# Reshaping a nanobody against Arabidopsis RRP4

The surface covered by this nanobody combined helices, strands and loops, with nonpolar side chains interspersed among charged ones. It belonged to the exosome complex component RRP4 homolog (RRP4) of Arabidopsis thaliana.

Target sequence: MVMRKLQLPLSQTQKVRFERAIERLQSLSSSANSDASVIVTDSIPVNHDDAFLKGHGTSEVDGELLATVCGVVERVDKLVYVRTLRARYKPEVGDIVVGRVIEVAQKRWRVELNFNQDGVLMLSSMNMPDGIQRRRTSVDELNMRNIFVEHDVVCAEVRNFQHDGSLQLQARSQKYGKLEKGQLLKVDPYLVKRSKHHFHYVESLGIDLIIGCNGFIWVGEHVEVRDPMAIDDQKDEEMISSSSTGKEQSHIPLETRQTICRIGNAIRVLSNLGFTVTLEVIMETVNLSNSKNIDIHDMLGSEFHVVVAENEAERRRTKRKK

Starting nanobody: QVQLVESGGGLVQAGGSLRLSCAASGRTFSEYGMAWFRRAPGKEREFVAAITWSGDSTYYTDSVKGRFTISRDHAKNTVSLQMNSLRPEDTAVYYCAAQPYFLFGYSEYDYWGQGTRVTVSA

Computed backbone of the complex, before any changes:
């Protein structure tokens, strides 16, 4: 485990506590085989008498295992690999991603995903904002800015890879589309694990959390999925349009805004410490901030980083016995 | 209680530059998302730029991208708008606004300054 950018001023006591927590985490997650960052061509110590599997960022040359990328050496069972500290997103078809619109082009939007190239969302690959399934027309092409504009945050799915290397996105489910009334957090993609569930509703708080496979994470006010059936039966569509479009200004209670910001800061602290970001760990970090009576602003300070590191060390020790 | 005071407005020739400043008093500046809005003669108030309470993200309306830069200084408890390549269309009263716990896509601001006038002559 490597503290990649923790440049916080630590008191002497905080340094001792932090170093102790890091030592405990290292002893829990690694054998005596590796504990250091590597750069390209560094030799990675391995026991040649034992079987091992070459993983990402390693290559065997003349009986030595060498790093082929910069990062941290990790060992899981027989697998030895290098975890890069600033790896770009490595997409897979079906990935749930969160991105920011960077361009409105003819029949398509370009979306930033922290990939080598932009994502492309075609007008034909999404649900229309009114929820009505219909063919795209020339008018829809002219009104694309009514759907998304530059800097909008969107949720989509990776559909395919284009021949030019760009990602083809799709947003044909009600759970995809524009994200509003929340925060976008950007963490390194390796901190996010692909799982069955990337959309989370924290019912007790009224919060949606979308953990994108690309390391972009959305935390926002919960949005109920609209029932399209009510629209199909309505003769007075004007009333439904005015109430359902989101054009009306919706006041968000201060408590809800505070909760979103606290979750966002928990994610930022976990990211700064290089911890895997999951719903469980995020919520535990939020709860820790509350139990320690740490104000939202103070969560980004040195003390809370130390507290989170100490808590993660204890959490992993307890979990290991399973 | 937050009070916001803008400064730096004035008359400038097209193509020129101005730097607007907004001083905040009261609660700590770091708890608020900050934005600049403007109201041109005969028009409604429109969004110009925003900056998150941490300062790590900025957002701009299309007409000012590449020309305007929003920034904040936590030590001085100020937010600034650097306006370059000014056009006559930028003529407006510019307002500083604050939103506790800023959220993207949430446009309601709780505290407003009195405004500072910017006039861009052809």
């Amino acid at each position: 485990m490597v503290m990649r950018k923790l440049q916080l001023p630590l008191s002497q006591t905080q340094k001792v506590r932090f170093e102790r927590a890091i030592e405990r985490l290292q002893s829990l997650s690694s054998s005596a085989n590796s504990d250091a960052s590597v750069i390209v061509t560094d030799s990675i110590p391995v026991n040649h008498d034992d079987a091992f599997l070459k993983g990402h960022g390693t290559s065997e040359v003349d009986g030595e295992l060498l790093a082929t990328v910069c990062g941290v050496v990790e060992r899981v069972d027989k697998l030895v690999y290098v975890r890069t500290l600033r790896a770009r997103y490595k997409p897979e078809v079906g990935d749930i991603v969160v991105g920011r619109v960077i361009e409105v082009a003819q029949k398509r939007w370009r979306v930033e995903l922290n990939f080598n190239q932009d994502g492309v969302l075609m007008l034909s690959s999404m649900n229309m904002p009114d929820g009505i399934q219909r063919r795209r027309t020339s008018v829809d092409e002219l009104n694309m800015r009514n759907i998304f504009v530059e800097h909008d945050v969107v949720c989509a799915e990776v559909r395919n890879f284009q021949h030019d290397g760009s990602l083809q996105l799709q947003a044909r489910s009600q759970k995809y589309g524009k994200l509003e009334k929340g925060q976008l957090l950007k963490v390194d993609p390796y901190l996010v694990k692909r799982s069955k569930h990337h959309f989370h509703y924290v019912e007790s708080l009224g919060i949606d959390l979308i953990i994108g496979c690309n390391g972009f994470i959305w935390v926002g006010e919960h949005v109920e999925v609209r029932d399209p059936m009510a629209i199909d039966d309505q003769k007075d569509e004007e009333m439904i349009s005015s109430s359902s479009t989101g054009k009306e200004q919706s006041h968000i209670p201060l408590e809800t805004r505070q909760t979103i910001c606290r979750i966002g800061n928990a994610i930022r602290v976990l990211s700064n410490l290089g911890f895997t970001v999951t719903l469980e760990v995020i919520m535990e970090t939020v709860n820790l901030s509350n139990s320690k009576n740490i104000d939202i602003h103070d969560m980004l300070g040195s003390e809370f980083h130390v507290v989170v590191a100490e808590n993660e060390a204890e959490r992993r020790r307890t979990k290991r016995k399973k | 209680q937050v009070q916001l005071v803008e400064s730096g407005g004035g008359l400038v020739q097209a193509g020129g530059s101005l730097r607007l400043s907004c001083a905040a008093s009261g609660r700590t500046f770091s708890e608020y998302g900050m934005a600049w809005f403007r109201r041109a003669p005969g028009k409604e108030r429109e969004f110009v730029a925003a900056i998150t309470w941490s300062g790590d993200s900025t957002y701009y309306t299309d007409s000012v991208k590449g020309r305007f830069t929003i920034s904040r200084d936590h030590a001085k408890n100020t937010v600034s708008l650097q306006m370059n390549s000014l056009r006559p269309e930028d003529t407006a009263v510019y307002y500083c606004a604050a939103q506790p716990y800023f959220l993207f896509g949430y446009s309601e601001y709780d505290y407003w300054g009195q405004g500072t006038r910017v006039t861009v002559s052809a």

All structures and binding outcomes here were estimated by computation, and none was measured. Residues are numbered sequentially along each chain, not by an antibody scheme.

In the starting model, CDR3 made most of the contacts: its Tyr101, Leu103, Phe104 and Tyr106 lay against RRP4, and its Asp110 formed a salt bridge with target Arg257. Each round substituted binder residues in the parent, meaning the best design so far, and was judged against it.

## Round 1: p.Trp53Ser

The substitution p.Trp53Ser was predicted to be slightly deleterious and was dropped. In CDR2, tryptophan had rested on target His297, whereas serine only grazed target Arg268. Binder Arg27 picked up contacts with target His297 and Asp298, but CDR3 lost a backbone hydrogen bond to target Arg257 and packing on target Lys181. The gains apparently fell just short of the losses.

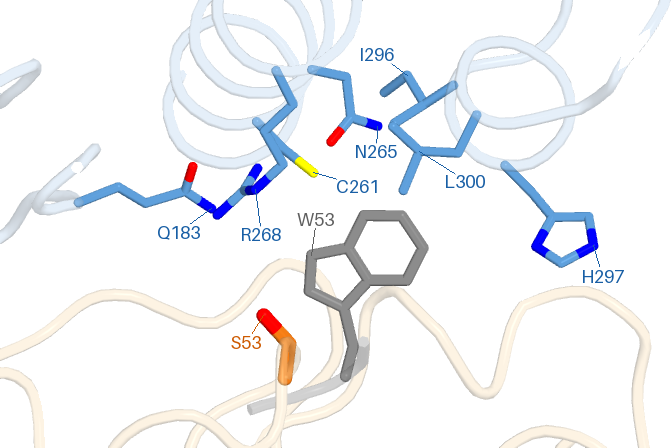
The p.Trp53Ser site with target Arg268, Ile296 and His297, showing the old side chain in gray, the new one in orange and target residues in blue. Each close-up shows one of several predicted models, with close polar atoms joined by dashes; only those that persist from model to model count as bonds in the text.

## Round 2: p.Ser57Tyr/p.Phe102Trp

Together, p.Ser57Tyr/p.Phe102Trp were expected to reduce affinity greatly, so the parent stayed. Ser57 in CDR2 had lacked a stable contact, and Phe102 in CDR3 had only brushed target Gln183 and Cys261. With both enlarged, the nanobody could not be placed reliably, leaving no contacts to explain the result.

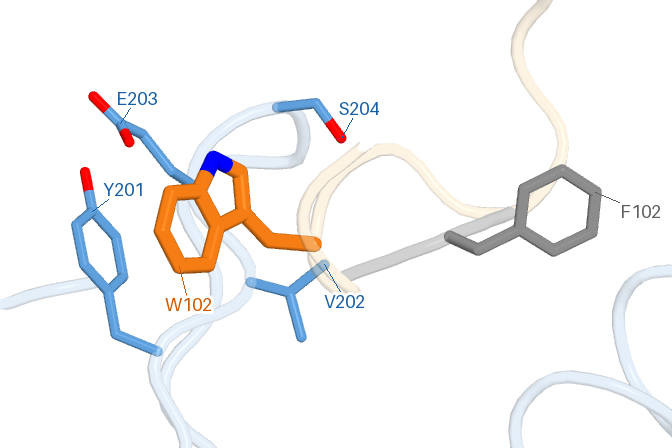
The p.Phe102Trp site, with the parent laid onto the new pose, near target Tyr201, Val202, Glu203 and Ser204.

## Round 3: p.Ser57Tyr/p.Ser107Asp

The pair p.Ser57Tyr/p.Ser107Asp was predicted to be neutral and was not kept. Unlike serine, Tyr57 reached RRP4, packing against its Arg100 and hydrogen-bonding to its Lys186. In CDR3, Asp107 gave up serine's faint contact with target Gln249. Binder Glu31 gained contacts while Pro100, Phe104 and Tyr106 lost some, so the changes may have cancelled out.

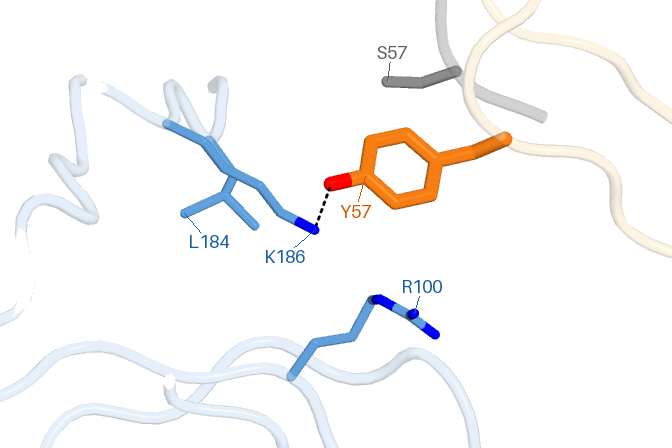
The p.Ser57Tyr site with target Arg100, Leu184 and Lys186.

## Round 4: p.Gly33Ala/p.Phe102Trp

With p.Gly33Ala/p.Phe102Trp, affinity was expected to stay about the same, and the parent was retained. Position 33 in CDR1 had no lasting contact before or after. The pose shifted, and Trp102 skimmed only target Gln183, where phenylalanine had also skimmed target Cys261. Both substitutions of round 2 had now been tolerated in other pairings, suggesting that their combination had been the difficulty.

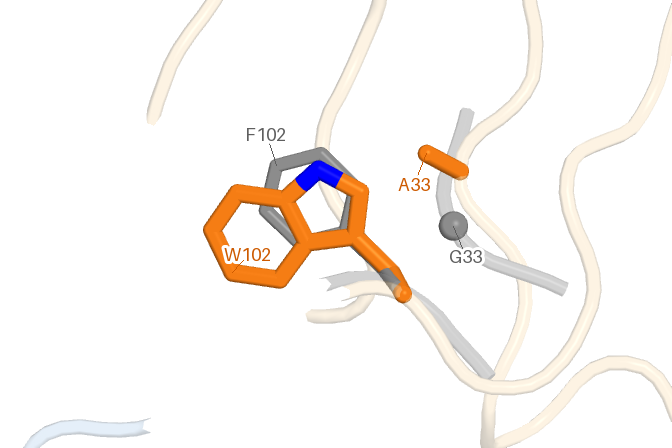
The sites of p.Gly33Ala/p.Phe102Trp, with no target residue near enough to draw.

## Round 5: p.Glu31Tyr/p.Ser57Glu

The variant p.Glu31Tyr/p.Ser57Glu was expected to enhance affinity greatly and became the parent. In CDR1, Glu31 had sat near target Asp295, another negative charge. Tyr31 instead packed against target Ile296 and His297, and hydrogen-bonded to target Asn265 and the Ile296 backbone. Glu57 replaced an unengaged serine and formed a salt bridge with target Arg100.

Relieving repulsion, adding a ring with a hydrogen-bonding hydroxyl and pairing opposite charges could all have helped. Because the substitutions came together, neither could take sole credit.

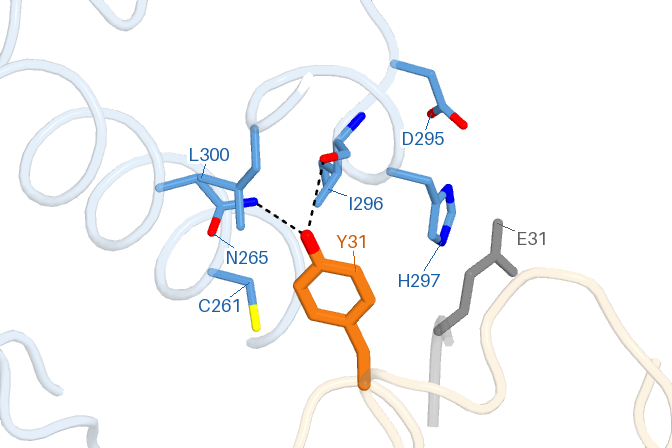
The p.Glu31Tyr site with target Asn265, Asp295, Ile296 and His297.

## Round 6: p.Arg27Leu/p.Tyr59Ser/p.Ser107Leu

Predicted to be deleterious, p.Arg27Leu/p.Tyr59Ser/p.Ser107Leu was discarded. Tyr59 in CDR2 had packed against target His151, Arg27 in CDR1 had grazed target His297, and Ser107 had been free. None of their replacements held a contact, and binder Phe104 also left His151. Losing aromatic packing on this histidine plausibly outweighed gains at binder Tyr31 and Asp62.

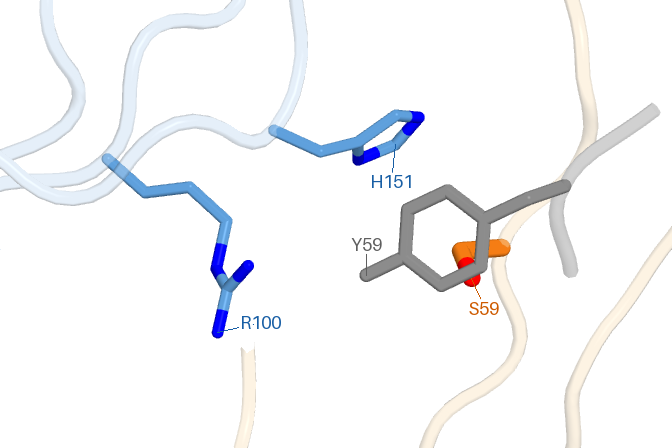
The p.Tyr59Ser site with target Arg100 and His151.

## Round 7: p.Glu57Thr/p.Tyr101Ala

The substitutions p.Glu57Thr/p.Tyr101Ala were expected to reduce affinity sharply and were rejected. Glu57 had paired with target Arg100. Tyr101 had nestled among target Leu254, Arg257, Gln258, Cys261 and Ile296, hydrogen-bonding to Gln258. No dependable pose emerged for the variant. Removing such a well-embedded ring was a likely cause, although the charge at 57 disappeared too.

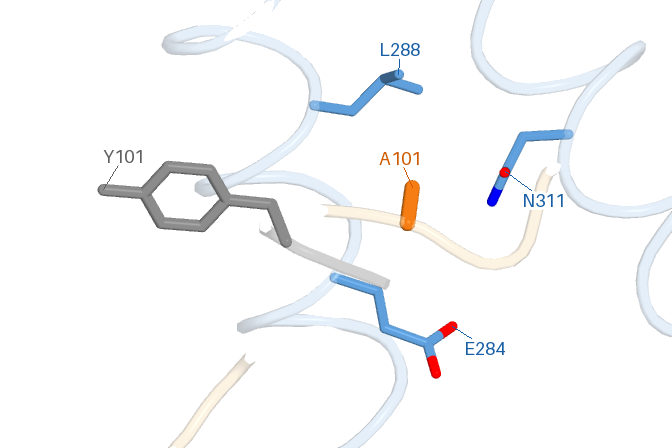
The p.Tyr101Ala site, with the parent laid onto the new pose, near target Glu284, Leu288 and Asn311.

## Round 8: p.Thr52Asp/p.Trp53Asp/p.Phe102Trp/p.Tyr111Ser

The combination p.Thr52Asp/p.Trp53Asp/p.Phe102Trp/p.Tyr111Ser was predicted to be beneficial and was carried forward. Positions 52 in CDR2 and 111 in CDR3 had no stable target contact in either form. Asp53 lost tryptophan's marginal contact with target Arg268, and Trp102 only brushed target Gln183, to which Phe102 had made a backbone hydrogen bond. Binder Tyr31 gained packing on target Cys261, while binder Tyr59 and Phe104 left target His151. These changes, mostly losses, did not explain the improvement.

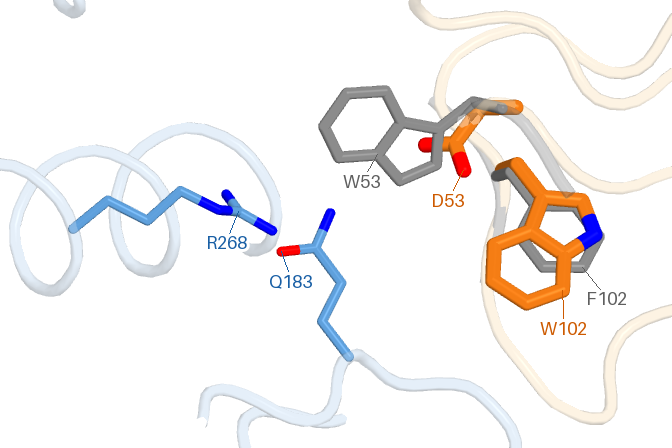
The sites of p.Trp53Asp/p.Phe102Trp with target Gln183 and Arg268.

## Round 9: p.Asp52Ser/p.Asp53Glu/p.Glu57Tyr

Introducing p.Asp52Ser/p.Asp53Glu/p.Glu57Tyr was predicted to be strongly deleterious, so the parent stood. Position 52 remained unengaged, while the longer Glu53 made a salt bridge with target Arg268 that aspartate had not. Tyr57 traded the salt bridge with target Arg100 for packing.

Meanwhile, binder Arg27 lost its salt bridge with target Asp298, and binder Tyr31 lost its hold on target Cys261 and Asn265. The new charge pair in CDR2 may have come at the expense of CDR1.

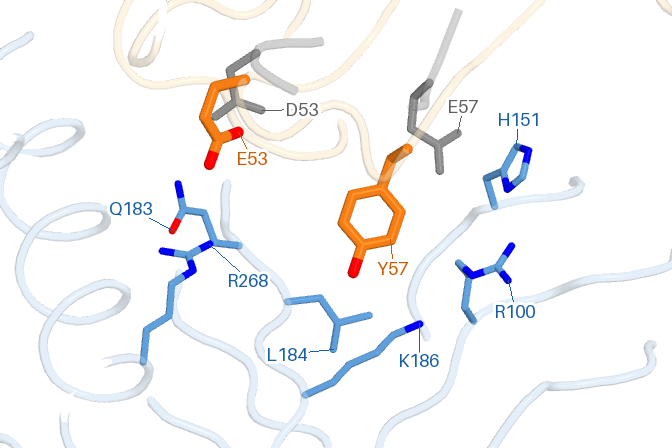
The sites of p.Asp53Glu/p.Glu57Tyr with target Arg100, His151 and Arg268.

## Round 10: p.Tyr31His/p.Asp52Ser/p.Glu57Tyr

The set p.Tyr31His/p.Asp52Ser/p.Glu57Tyr was predicted to be neutral and was set aside. The smaller His31 kept tyrosine's packing on target His297 but lost target Cys261, Asn265 and Ile296. Position 52 still had no partner. Tyr57 exchanged the salt bridge for packing on target Arg100 and His151, and binder Tyr59 returned to His151, possibly offsetting the CDR1 losses. Two substitutions were shared with round 9, which cast suspicion on Glu53 there without isolating it.

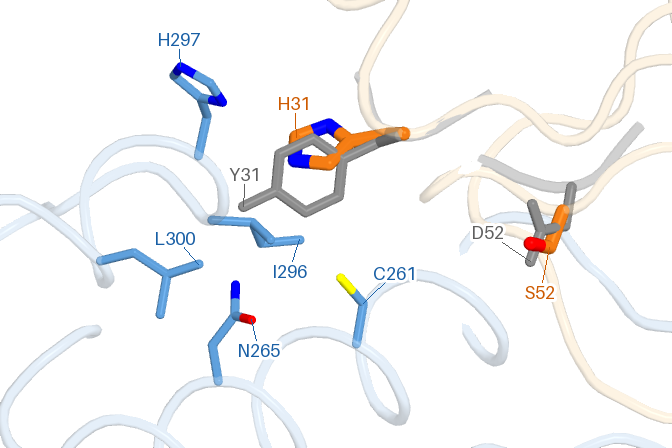
The sites of p.Tyr31His/p.Asp52Ser with target Cys261, Asn265, Ile296 and His297.

## Round 11: p.Ser30Arg/p.Asp56Glu/p.Glu57Tyr

Combining p.Ser30Arg/p.Asp56Glu/p.Glu57Tyr was expected to enhance affinity, and this variant became the parent. Position 30 in CDR1 had no stable contact either way, while in CDR2 the longer Glu56 just reached target Lys186. Tyr57 again replaced the salt bridge with packing on target Arg100 and His151, and binder Tyr59 rejoined His151, this time with binder Tyr31 preserved.

Aromatic rings suit the flat groups of arginine and histidine, and this packing may have outweighed the approach of binder Lys65 to the like-charged target Arg145. The other two substitutions may also have contributed.

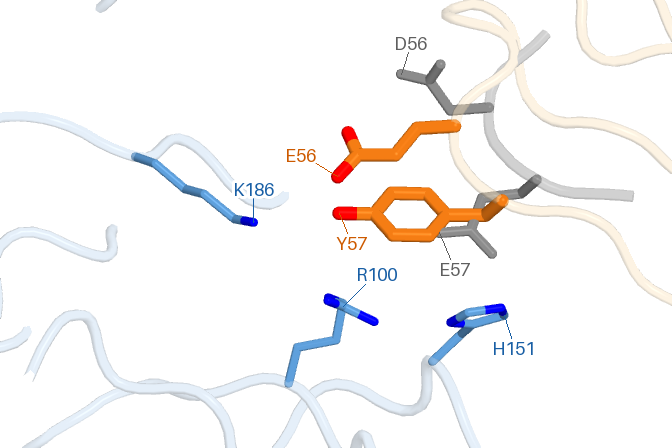
The sites of p.Asp56Glu/p.Glu57Tyr with target Arg100, His151 and Lys186.

## Round 12: p.Asp52Ser/p.Ser111His

The effect of p.Asp52Ser/p.Ser111His was predicted to be neutral, leaving the parent in place. Neither position engaged RRP4 steadily before or after, consistent with their tolerance of these changes.

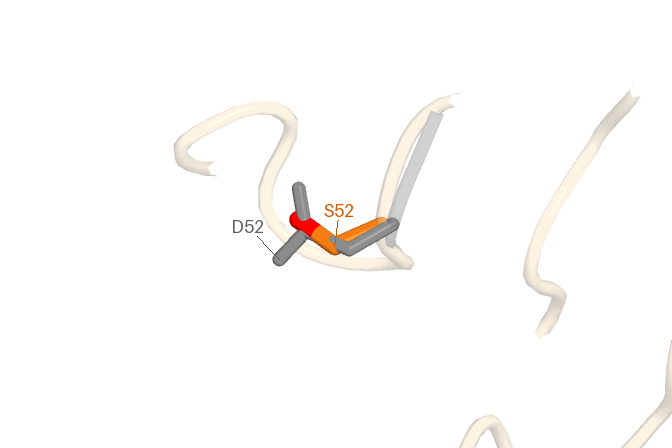
The p.Asp52Ser site, with no target residue near enough to draw.

## Round 13: p.Glu56Asp/p.Pro100Glu/p.Ser107Asp

The variant p.Glu56Asp/p.Pro100Glu/p.Ser107Asp was expected to reduce affinity slightly and was not adopted. Asp56 and Asp107 lost glancing contacts with target Lys186 and Gln249, respectively. In CDR3, Glu100 kept proline's packing on target Leu254 and backbone hydrogen bond to target Arg257, but added no salt bridge. Losing proline's rigidity or the peripheral contacts might account for the small cost.

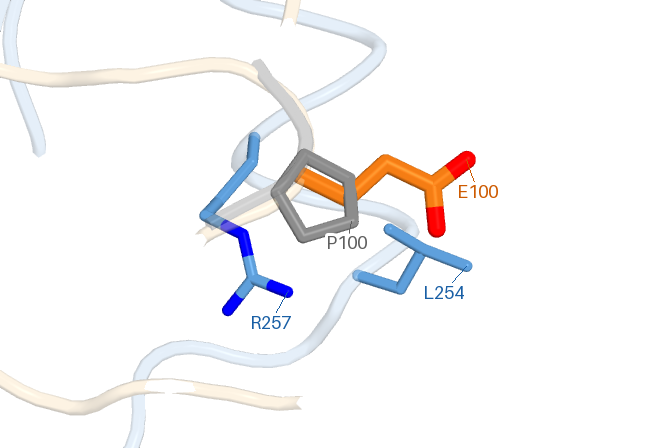
The p.Pro100Glu site with target Leu254 and Arg257.

## Round 14: p.Tyr57Gln/p.Gly105Lys

The pair p.Tyr57Gln/p.Gly105Lys was predicted to be deleterious and was dropped. Gln57 hydrogen-bonded to target His151 but surrendered the ring's packing there and on target Arg100. In CDR3, Gly105 had skimmed target Glu180 and Lys181, whereas lysine packed against Glu180 and formed a salt bridge with target Asp152. Binder Arg27 and Trp102 also gained contacts, but binder Tyr59 left target His151 and binder Phe104 left target Gln183. The new polar contacts apparently did not repay the lost aromatic packing.

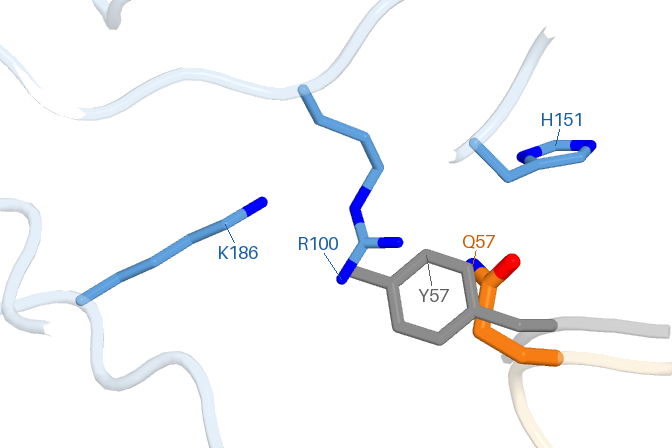
The p.Tyr57Gln site with target Arg100, His151 and Lys186.

## The resulting design

The best design came from round 11. It had a confidently modelled interface and was expected to bind far better than the start, from which it differed by p.Ser30Arg/p.Glu31Tyr/p.Thr52Asp/p.Trp53Asp/p.Asp56Glu/p.Ser57Tyr/p.Phe102Trp/p.Tyr111Ser.

Final sequence: QVQLVESGGGLVQAGGSLRLSCAASGRTFRYYGMAWFRRAPGKEREFVAAIDDSGEYTYYTDSVKGRFTISRDHAKNTVSLQMNSLRPEDTAVYYCAAQPYWLFGYSEYDSWGQGTRVTVSA

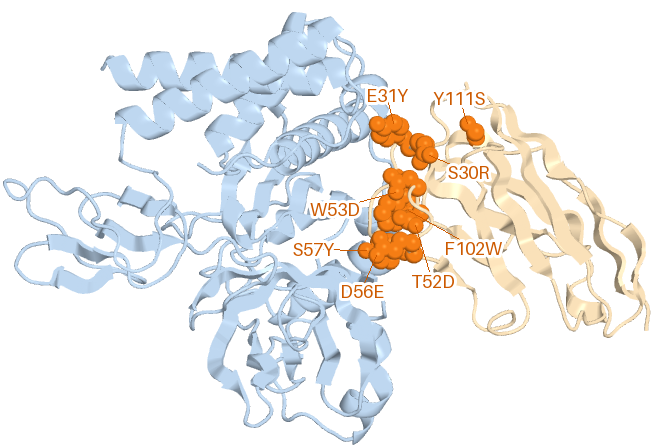
The whole final complex, with RRP4 in pale blue, the nanobody in pale orange and side chains that differ from the start as orange spheres.

## What RRP4 wants from a binder

The predictions favored an aromatic and nonpolar CDR3 core: Tyr101 against target Leu254, Arg257 and Cys261, Leu103 against target Ile260, Phe104 against target Val153 and Trp218, and Tyr106 against target His251 and Ile252. Alongside it, the acidic Asp110 paired with target Arg257. Of these binder residues only Tyr101 was substituted, so the case for the others rested on modelled contacts.

Around that core, the predictions favored an uncharged ring at binder position 31, with tyrosine reaching target Cys261, Asn265 and His297. They also favored tyrosines at 57 and 59 over target Arg100 and His151, although Glu57 offered a salt bridge instead and Tyr57 depended on its accompanying substitutions. Binder positions 52 and 111 appeared permissive.

The predictions argued against an acid beside target Asp295, against trading the binder's rings at 57, 59 or 101 for smaller side chains, and against salt bridges gained at the cost of existing packing. Each of these warnings was inferred from substitutions made in combination.